Designing a minibinder for an HTH arsR-type domain-containing protein

Target sequence: MNLRRDVFQAIADPTRRSILLLLTTQSMTAGAIASNFDTARPTVSKHLQILTECELLRQEQQGREIYYHFNPNKIKEIAEFIEPFRKMWDTKFNKLEEVMKNYKKE

Starting binder: QSEEEAAIIIAIIAYMLHEQYEKVEDGEQKEIIKKVIKALAKAVEKNPDVKGLIKALKSAIKEYKDKMSKDVYKFFISILNFLESFAQ

Backbone model:
């Protein structure tokens, strides 16, 4: 399996990116996630399955409910994986590194 | 370039937002971060490019600026500056 390809395909969908952002601050059930979208969207459960299979999310069962959690370690792997190509995106990667440095400084 | 680049940028920002949220101890500041993130998530769903995200972040910063701590404000400004480096 090409880990990069599976993850990049998973985040190519705007709804899946929105779900990821939403989960950065809290775990949520599929129903709670779905209530945050006001369009006639594809099934949120299918999006959650895709994100979970590539490990961008992980599941936690609490009784009869399944809570979805953001997996920061997997996202960190994506950032580290593209580091060898950073020089090919000169100003953009320098700005990213500056922001991450300022973030950690706090 | 455009869609793939935006997807990577948003994934990196998601990581940074998560880490900042975990580091902030003040409950009111945590709630402000959650509100800004909700606005960003909604913007990303409707418009997959970086320009839409910049617009949403600018609006959210303006809306919550008076309630943001100095550190939370500087963090969001840093994110905004990072995003603007990719806009054409």
């Amino acid at each position: 399996m090409n880990l990069r390809r599976d993850v990049f395909q998973a985040i190519a969908d705007p709804t899946r990116r929105s779900i990821l952002l939403l989960l950065t601050t809290q775990s949520m059930t599929a129903g709670a996630i779905a209530s945050n979208f006001d369009t006639a969207r594809p099934t949120v459960s299918k999006h959650l399955q895709i994100l979970t299979e590539c490990e961008l999310l992980r599941q936690e069962q609490q009784g009869r409910e399944i809570y979805y959690h953001f997996n920061p370690n997997k996202i960190k792997e994506i950032a580290e994986f593209i580091e060898p190509f950073r020089k090919m995106w000169d100003t953009k990667f320098n700005k990213l590194e500056e922001v991450m440095k300022n973030y950690k400084k706090e | 370039q455009s869609e793939e680049e935006a997807a990577i940028i948003i994934a990196i920002i998601a990581y940074m937002l998560h880490e900042q949220y975990e580091k902030v101890e003040d409950g009111e500041q945590k709630e402000i971060i959650k509100k800004v993130i909700k606005a960003l998530a909604k913007a990303v769903e409707k418009n997959p490019d970086v320009k839409g995200l910049i617009k949403a972040l600018k609006s959210a910063i303006k809306e919550y600026k008076d309630k943001m701590s100095k550190d939370v404000y500087k963090f969001f400004i840093s994110i905004l500056n990072f995003l603007e480096s990719f806009a054409q």

All structures and outcomes here are model predictions, and none comes from an experiment.

1. Problem: The starting binder is our first working design. Its Tyr21 touches target Thr25, and its Ile37 touches target Leu21 and Thr25. Is a design with Tyr21Asn and Ile37Ala predicted to bind less well? Solution: No, it is predicted to bind better, and it becomes the working design. Asn21 still meets target Thr25, while Ala37 only grazes the surface. Binder Leu17 now reaches target Thr24, and binder Lys38 and Ala41 reach target Leu22, although binder His18 loses a backbone hydrogen bond to Thr24. Smaller side chains may let the helices settle closer, but neither mutation can be credited alone.

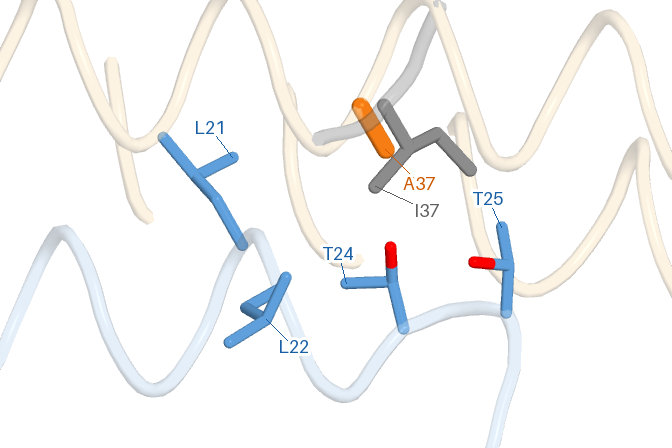
Ile37Ala near target Leu21, Leu22, Thr24 and Thr25, with the old side chain gray, the new one orange and target residues blue. In every panel, a dashed line is a polar contact in that particular model; the text follows the consensus of the predictions, so the two can differ.

2. Problem: Binder Ile8 lies against target Phe8, Ile82 and Trp89. Is predicted binding lost with Ile8Ala? Solution: No, it is preserved, and the working design stands. Ala8 touches target Ile82 and Phe85, while binder Ala7 picks up Phe8, perhaps making up for the smaller side chain.

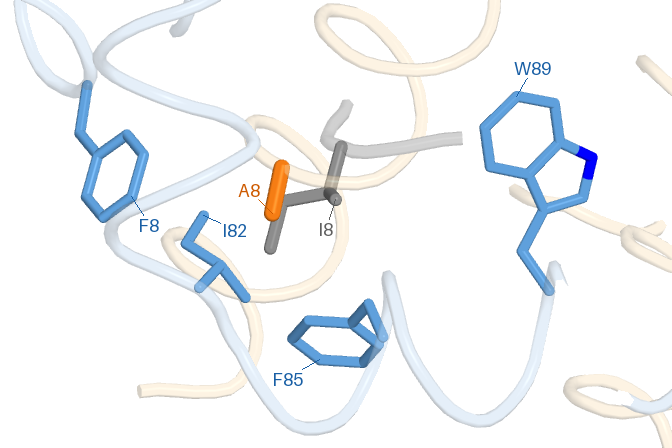
Ile8Ala with target Phe8, Ile82, Phe85 and Trp89.

3. Problem: Binder Lys65 and Ile77 have no lasting contact with the target. Can you tell me what Lys65Arg and Ile77Val do to affinity? Solution: They leave predicted affinity about unchanged and are not kept. Both are conservative swaps, and neither new residue engages the target.

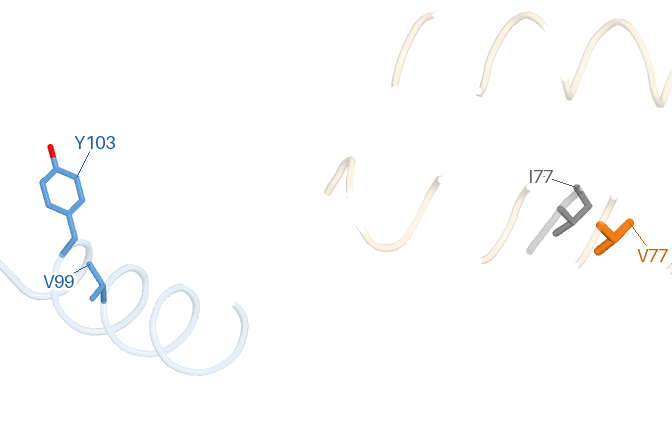
Ile77Val with target Val99 and Tyr103.

4. Problem: Binder Glu45 rests on target Phe37. Might you tell me whether Glu45Gly makes a weaker binder? Solution: Not weaker, just equivalent in the model, so Glu45 stays. Gly45 gives up the Phe37 contact and hydrogen-bonds through its backbone to target Ser18. The glutamate side chain seems dispensable.

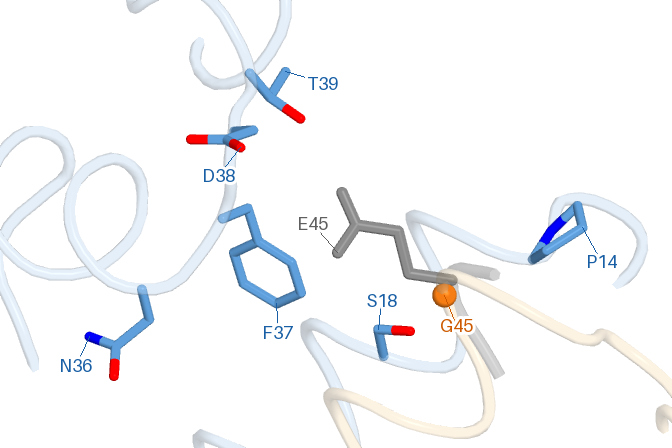
Glu45Gly with target Ser18, Phe37 and their neighbors.

5. Problem: Binder Phe86 touches target Trp89 and Lys92. Compared with the working design, does Phe86Tyr improve binding? Solution: No, predicted binding is on a par, and Phe86 stays. Tyr86 leaves target Trp89 but holds Lys92, adding a hydrogen bond from its own backbone. Either aromatic ring appears acceptable.

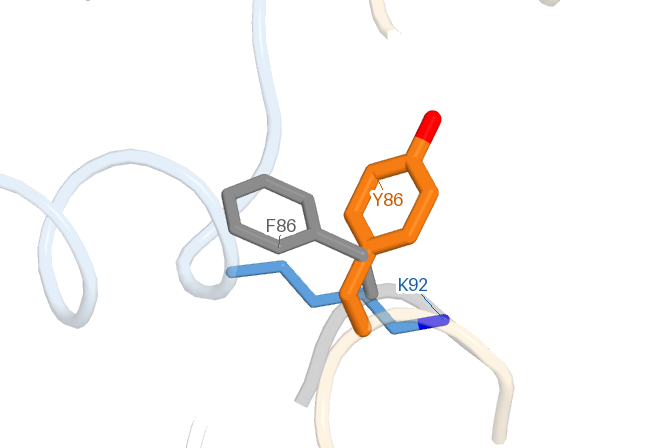
Phe86Tyr near target Lys92, with the old binder laid onto the new pose.

6. Problem: Binder Ala14 sits against target Phe70, Leu17 against target Thr24, and Lys34 against target Thr25 and Gln26. Is there any binding benefit from Ala14Thr, Leu17Ile and Lys34Leu? Solution: None. Together they are a large predicted liability and are dropped. The model cannot place this binder reliably, so there are no new contacts to interpret. Threonine and isoleucine branch close to the backbone and might crowd a tight helix face, but any of the mutations could be responsible.

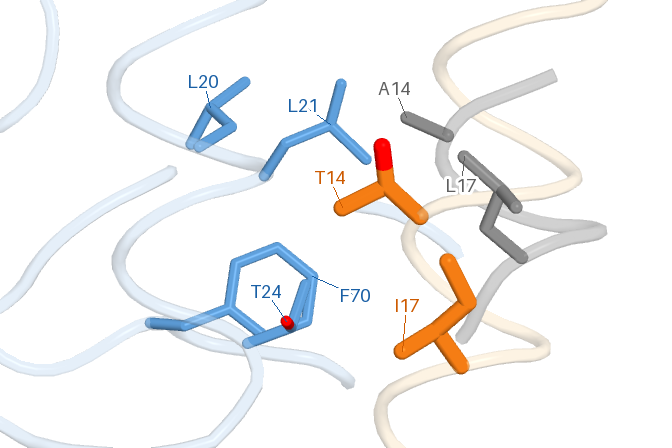
Ala14Thr and Leu17Ile with target Leu20, Leu21, Thr24 and Phe70.

7. Problem: Binder Met16 makes no consistent target contact. Does the Met16Arg variant bind less well than the working design? Solution: No, it is predicted to bind better and becomes the working design. Arg16 lies near target Arg86, a like charge, so its own contacts do not explain the gain. The binder shifts, bringing its Ile8 to target Met100, Ala11 to target Ile75 and Ala14 to target Leu20. This new hydrophobic packing may outweigh the contacts lost, such as binder Ile8 with target Ile82.

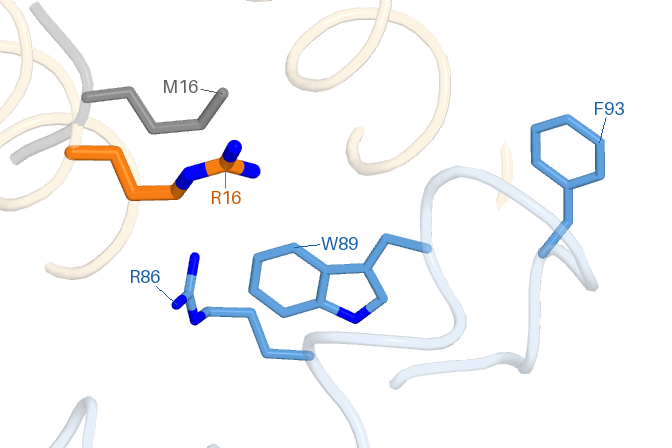
Met16Arg with target Arg86, Trp89 and Phe93.

8. Problem: Binder Ser85 only brushes target Phe93. Is binding lost with Ser85Met? Solution: Yes, predicted binding declines, and Ser85 stays. Met85 reaches target Trp89 and Asp90, but binder Ala11 loses target Ile75 and binder Tyr15 loses target Pro72. The longer side chain may disturb the fit of the binder's first helix.

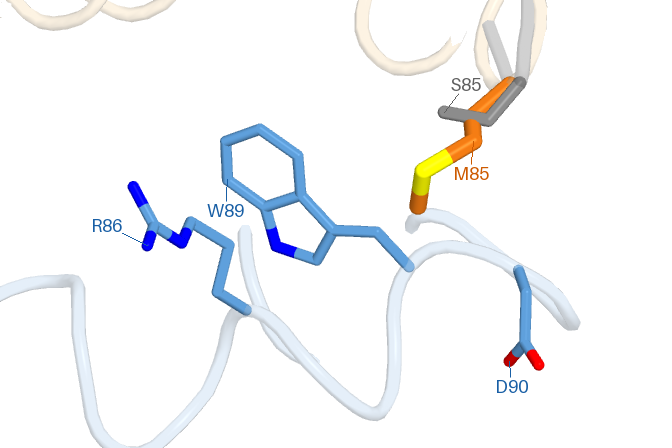
Ser85Met near target Arg86, Trp89 and Asp90, with the old binder laid onto the new pose.

9. Problem: Binder Glu4 grazes target Phe8 and Lys104, Pro48 touches target Pro14, and Gln88 has no steady partner. What do Glu4Arg, Pro48Thr and Gln88Asn do to affinity? Solution: They raise predicted affinity, and all three enter the working design. Arg4 merely skims target Phe8, and Thr48 and Asn88 make no lasting contact. Binder Asn47, however, now touches target Pro14 and hydrogen-bonds to target Arg17. Removing the rigid proline may let this loop adjust, though no mutation is tested alone.

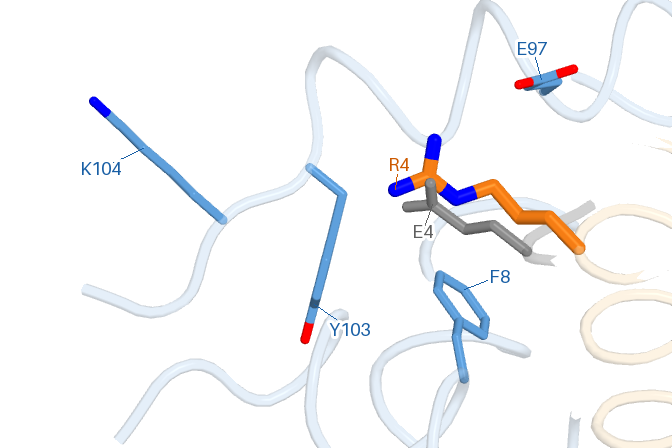
Glu4Arg with target Phe8, Glu97, Tyr103 and Lys104.

10. Problem: Binder Ala7 nestles against target Phe8 and Ile11. I wonder, does Ala7Leu make this a weaker binder? Solution: Yes, a weaker binder in the model, so Ala7 stays. Leu7 keeps those partners and adds target Ala12 and Arg17, but binder Ala14 loses target Leu20. A larger side chain can touch more of the target yet fit less well, which is probably the case here.

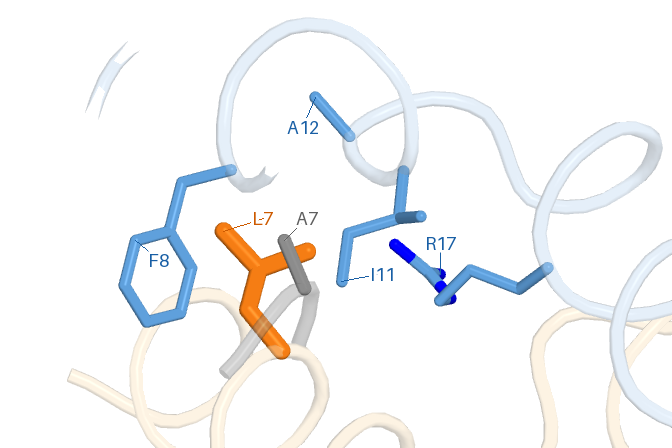
Ala7Leu with target Phe8, Ile11, Ala12 and Arg17.

11. Problem: Binder Asn47 touches target Pro14 and hydrogen-bonds to target Arg17, while binder Asn81 has no regular contact. Against the working design, do Asn47Thr and Asn81Pro improve binding? Solution: No, predicted binding declines sharply, and both are dropped. The binder shifts, Thr47 only grazes target Arg17, and Pro81 meets target Lys92. The lost loop contacts may matter, as may placing proline, which cannot donate a backbone hydrogen bond, in the binder's fourth helix.

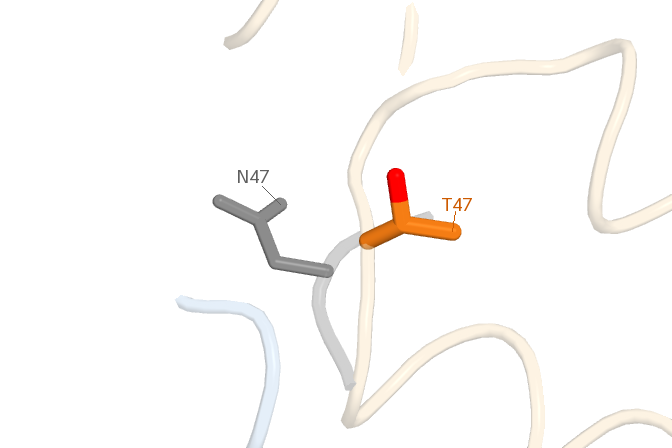
Asn47Thr, with the old binder laid onto the new pose and no target residue close enough to draw.

12. Problem: Gln1 and Asn88, at the binder's ends, have no stable hold on the target. Is there any benefit from Gln1Ser and Asn88Gln? Solution: No predicted benefit and no harm, so the working design stands. The new residues also stay clear of the target. Since this restores Gln88, Gln88Asn probably contributed little in design 9.

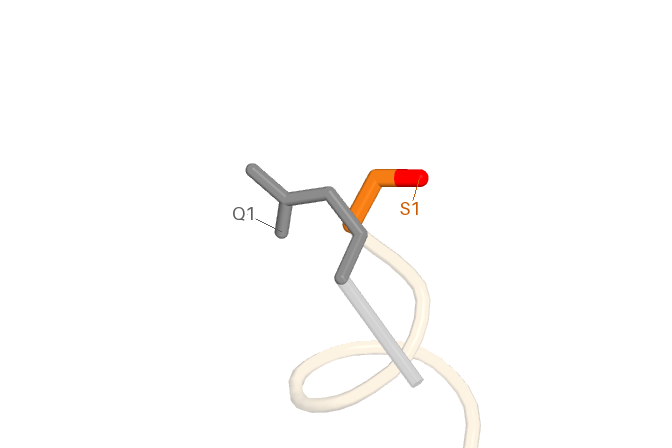
Gln1Ser, with the old binder laid onto the new pose and no target residue within drawing range.

13. Problem: Binder Tyr15 spans target Pro72, Ile75, Lys76 and Ala79. Binder Ala37 skims target Leu21, Thr24 and Thr25, and binder Ala41 touches and backbone-bonds to target Ser18. Does a design with Tyr15Asp, Ala37Leu and Ala41Lys bind less well? Solution: Yes, far less well in the prediction, and it is discarded. Asp15 loses target Pro72 and Ile75, Leu37 presses on target Leu21, and Lys41 adds target Leu22 and a hydrogen bond to the target's Asn36 backbone. Trading a broad ring for a small charge beside nonpolar residues is a plausible cause, as is added bulk on the binder's second helix.

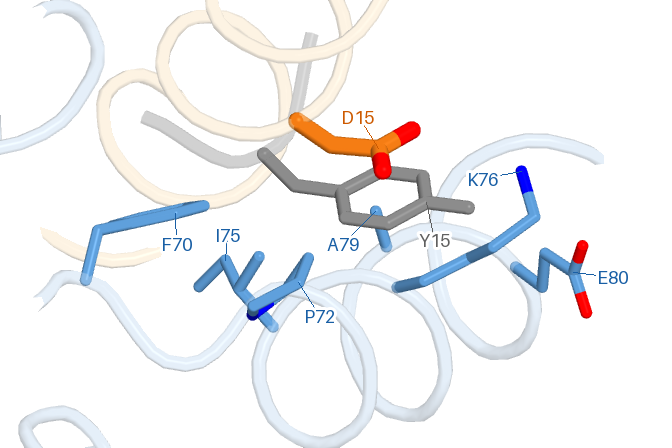
Tyr15Asp with target Phe70, Pro72, Ile75, Lys76, Ala79 and Glu80.

14. Problem: Binder Ala7 touches target Phe8 and Ile11, and binder Ser85 now just brushes target Asp90. Is binding lost with Ala7Leu and Ser85Met together? Solution: Yes, predicted binding declines, and neither is kept. The pose moves, with Leu7 adding target Ala12 and Arg17 and Met85 meeting target Trp89 and Lys92. Each is unfavorable alone, and pairing them does not seem to relieve the suspected crowding.

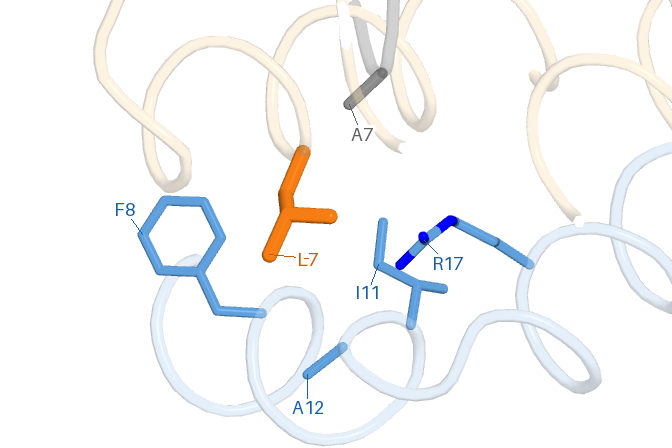
Ala7Leu with target Phe8, Ile11, Ala12 and Arg17.

15. Problem: Binder His18 lies against target Phe70 and Pro72. Can you say what His18Ser does to affinity? Solution: It lowers predicted affinity, so His18 stays. Ser18 on the binder keeps target Phe70 but no longer reaches Pro72. Histidine's flat ring probably covers this nonpolar patch better than a short hydroxyl side chain can.

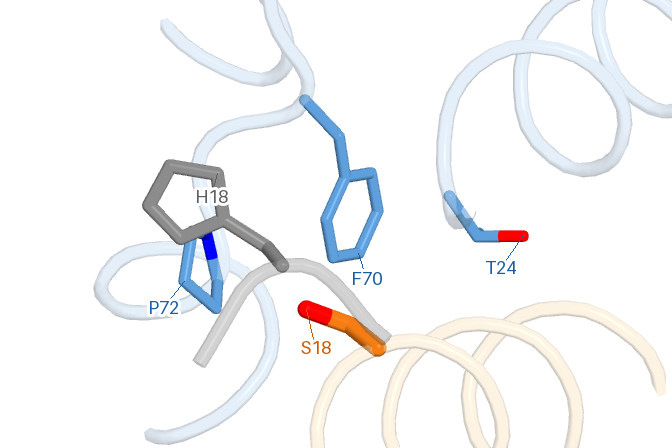
His18Ser with target Thr24, Phe70 and Pro72.

16. Problem: Binder Asn81 has no steady partner, and binder Ser85 lightly touches target Asp90. Might Asn81Pro and Ser85Met make a weaker binder? Solution: Yes, it is predicted to be weaker, and the pair is set aside. The binder shifts, placing Pro81 at target Leu96 and Met85 at target Met88. Methionine at this position is unfavorable alone, so the proline need not be the cause.

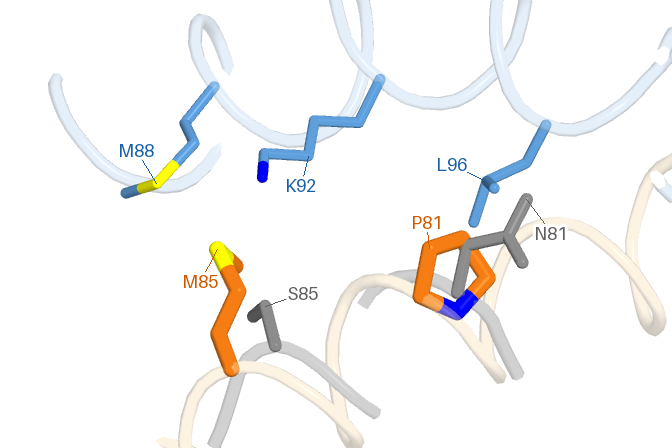
Ser85Met and Asn81Pro near target Met88, Lys92 and Leu96, with the old binder laid onto the new pose.

17. Problem: Binder Ala11 touches target Ile75, and binder Ile12 touches target Ile82. Compared with the working design, do Ala11Leu and Ile12Val improve binding? Solution: No, predicted binding is on a par, and neither is adopted. In a shifted pose, Leu11 adds target Val7, Phe8 and Ile11, and Val12 moves to target Trp89. Binder Arg16 forms a salt bridge with target Asp90, while binder Asn47 loses its hydrogen bond to target Arg17. Gains and losses may cancel.

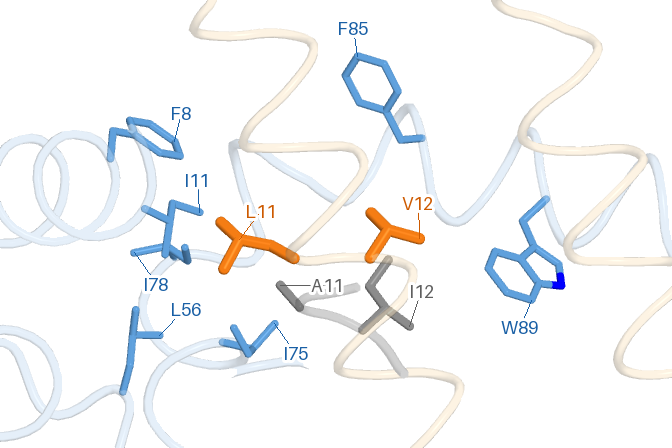
Ala11Leu and Ile12Val with target Phe8, Ile11, Ile75, Trp89 and nearby residues.

18. Problem: Binder Ala11 meets target Ile75, binder Leu17 meets target Thr24, and binder Asn81 is free of steady contacts. Any benefit from Ala11Leu, Leu17Ile and Asn81Pro? Solution: The model shows no benefit and no harm, so the working design stands. Leu11 switches to target Ile11, Ile17 keeps target Thr24, and Pro81 stays clear. Tolerance of Ile17 and Pro81 here turns suspicion toward Ala14Thr or Lys34Leu in design 6, and toward Asn47Thr in design 11, without proving either case.

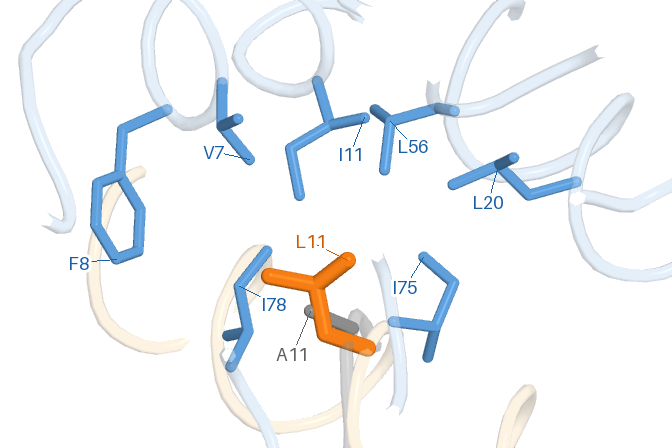
Ala11Leu with target Val7, Phe8, Ile11, Ile75 and nearby residues.

19. Problem: Binder Ala7 rests on target Phe8 and Ile11, while binder Asn81 lacks a lasting contact. Does a design with Ala7Leu and Asn81Pro bind less well? Solution: Yes, it is predicted to bind less well and is dropped. Leu7 keeps the same partners and Pro81 meets target Lys92, but the pose shifts and binder Lys34 loses target Thr25. Every design with Leu7 fares worse, which suggests limited room there.

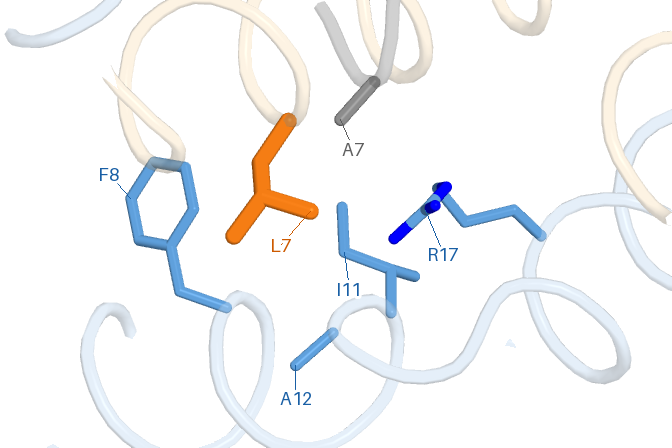
Ala7Leu with target Phe8, Ile11, Ala12 and Arg17.

The best design overall is design 9, which carries Glu4Arg, Met16Arg, Tyr21Asn, Ile37Ala, Pro48Thr and Gln88Asn. It is predicted to bind far better than the starting binder, and its interface is modelled with confidence.

Final binder: QSEREAAIIIAIIAYRLHEQNEKVEDGEQKEIIKKVAKALAKAVEKNTDVKGLIKALKSAIKEYKDKMSKDVYKFFISILNFLESFAN

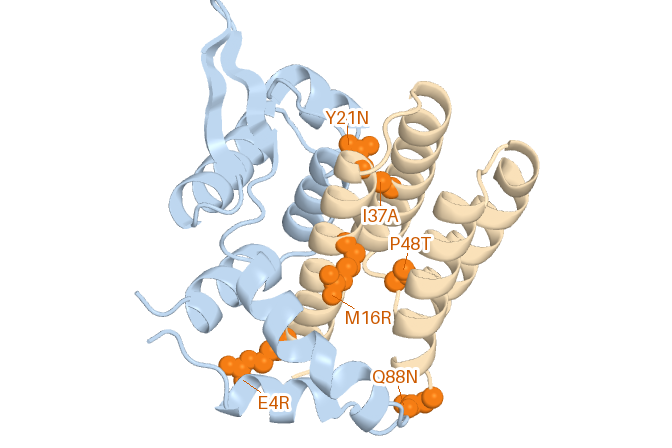
The whole final complex, with the target pale blue, the binder pale orange and side chains that differ from the start as orange spheres.

The predictions favor a closely fitting, largely nonpolar first helix on the binder. Ala7 suits the tight spot at target Phe8 and Ile11, and Ala14 fits against target Leu20 and Phe70. Binder Ile10 covers target Arg17 and Leu21, while binder positions 8, 11 and 12 accept some variation in nonpolar size. Rings are favored at binder His18, over target Phe70 and Pro72, and probably at Tyr15, over target Pro72, Ile75, Lys76 and Ala79. Arginine is preferred to methionine at binder position 16, apparently for indirect reasons.

Elsewhere on the binder, the predictions favor Asn21 paired with a small Ala37 near target Thr25, with Ala41 and Val44 close to target Ser18. Binder Asn47, next to Thr48, supplies a polar link to target Arg17, though that bond appears replaceable. They argue against leucine at binder position 7, methionine at 85 and serine at 18, and, less certainly, against threonine at 14 or 47 and aspartate at 15. In these models, added contacts are no guarantee of a better fit.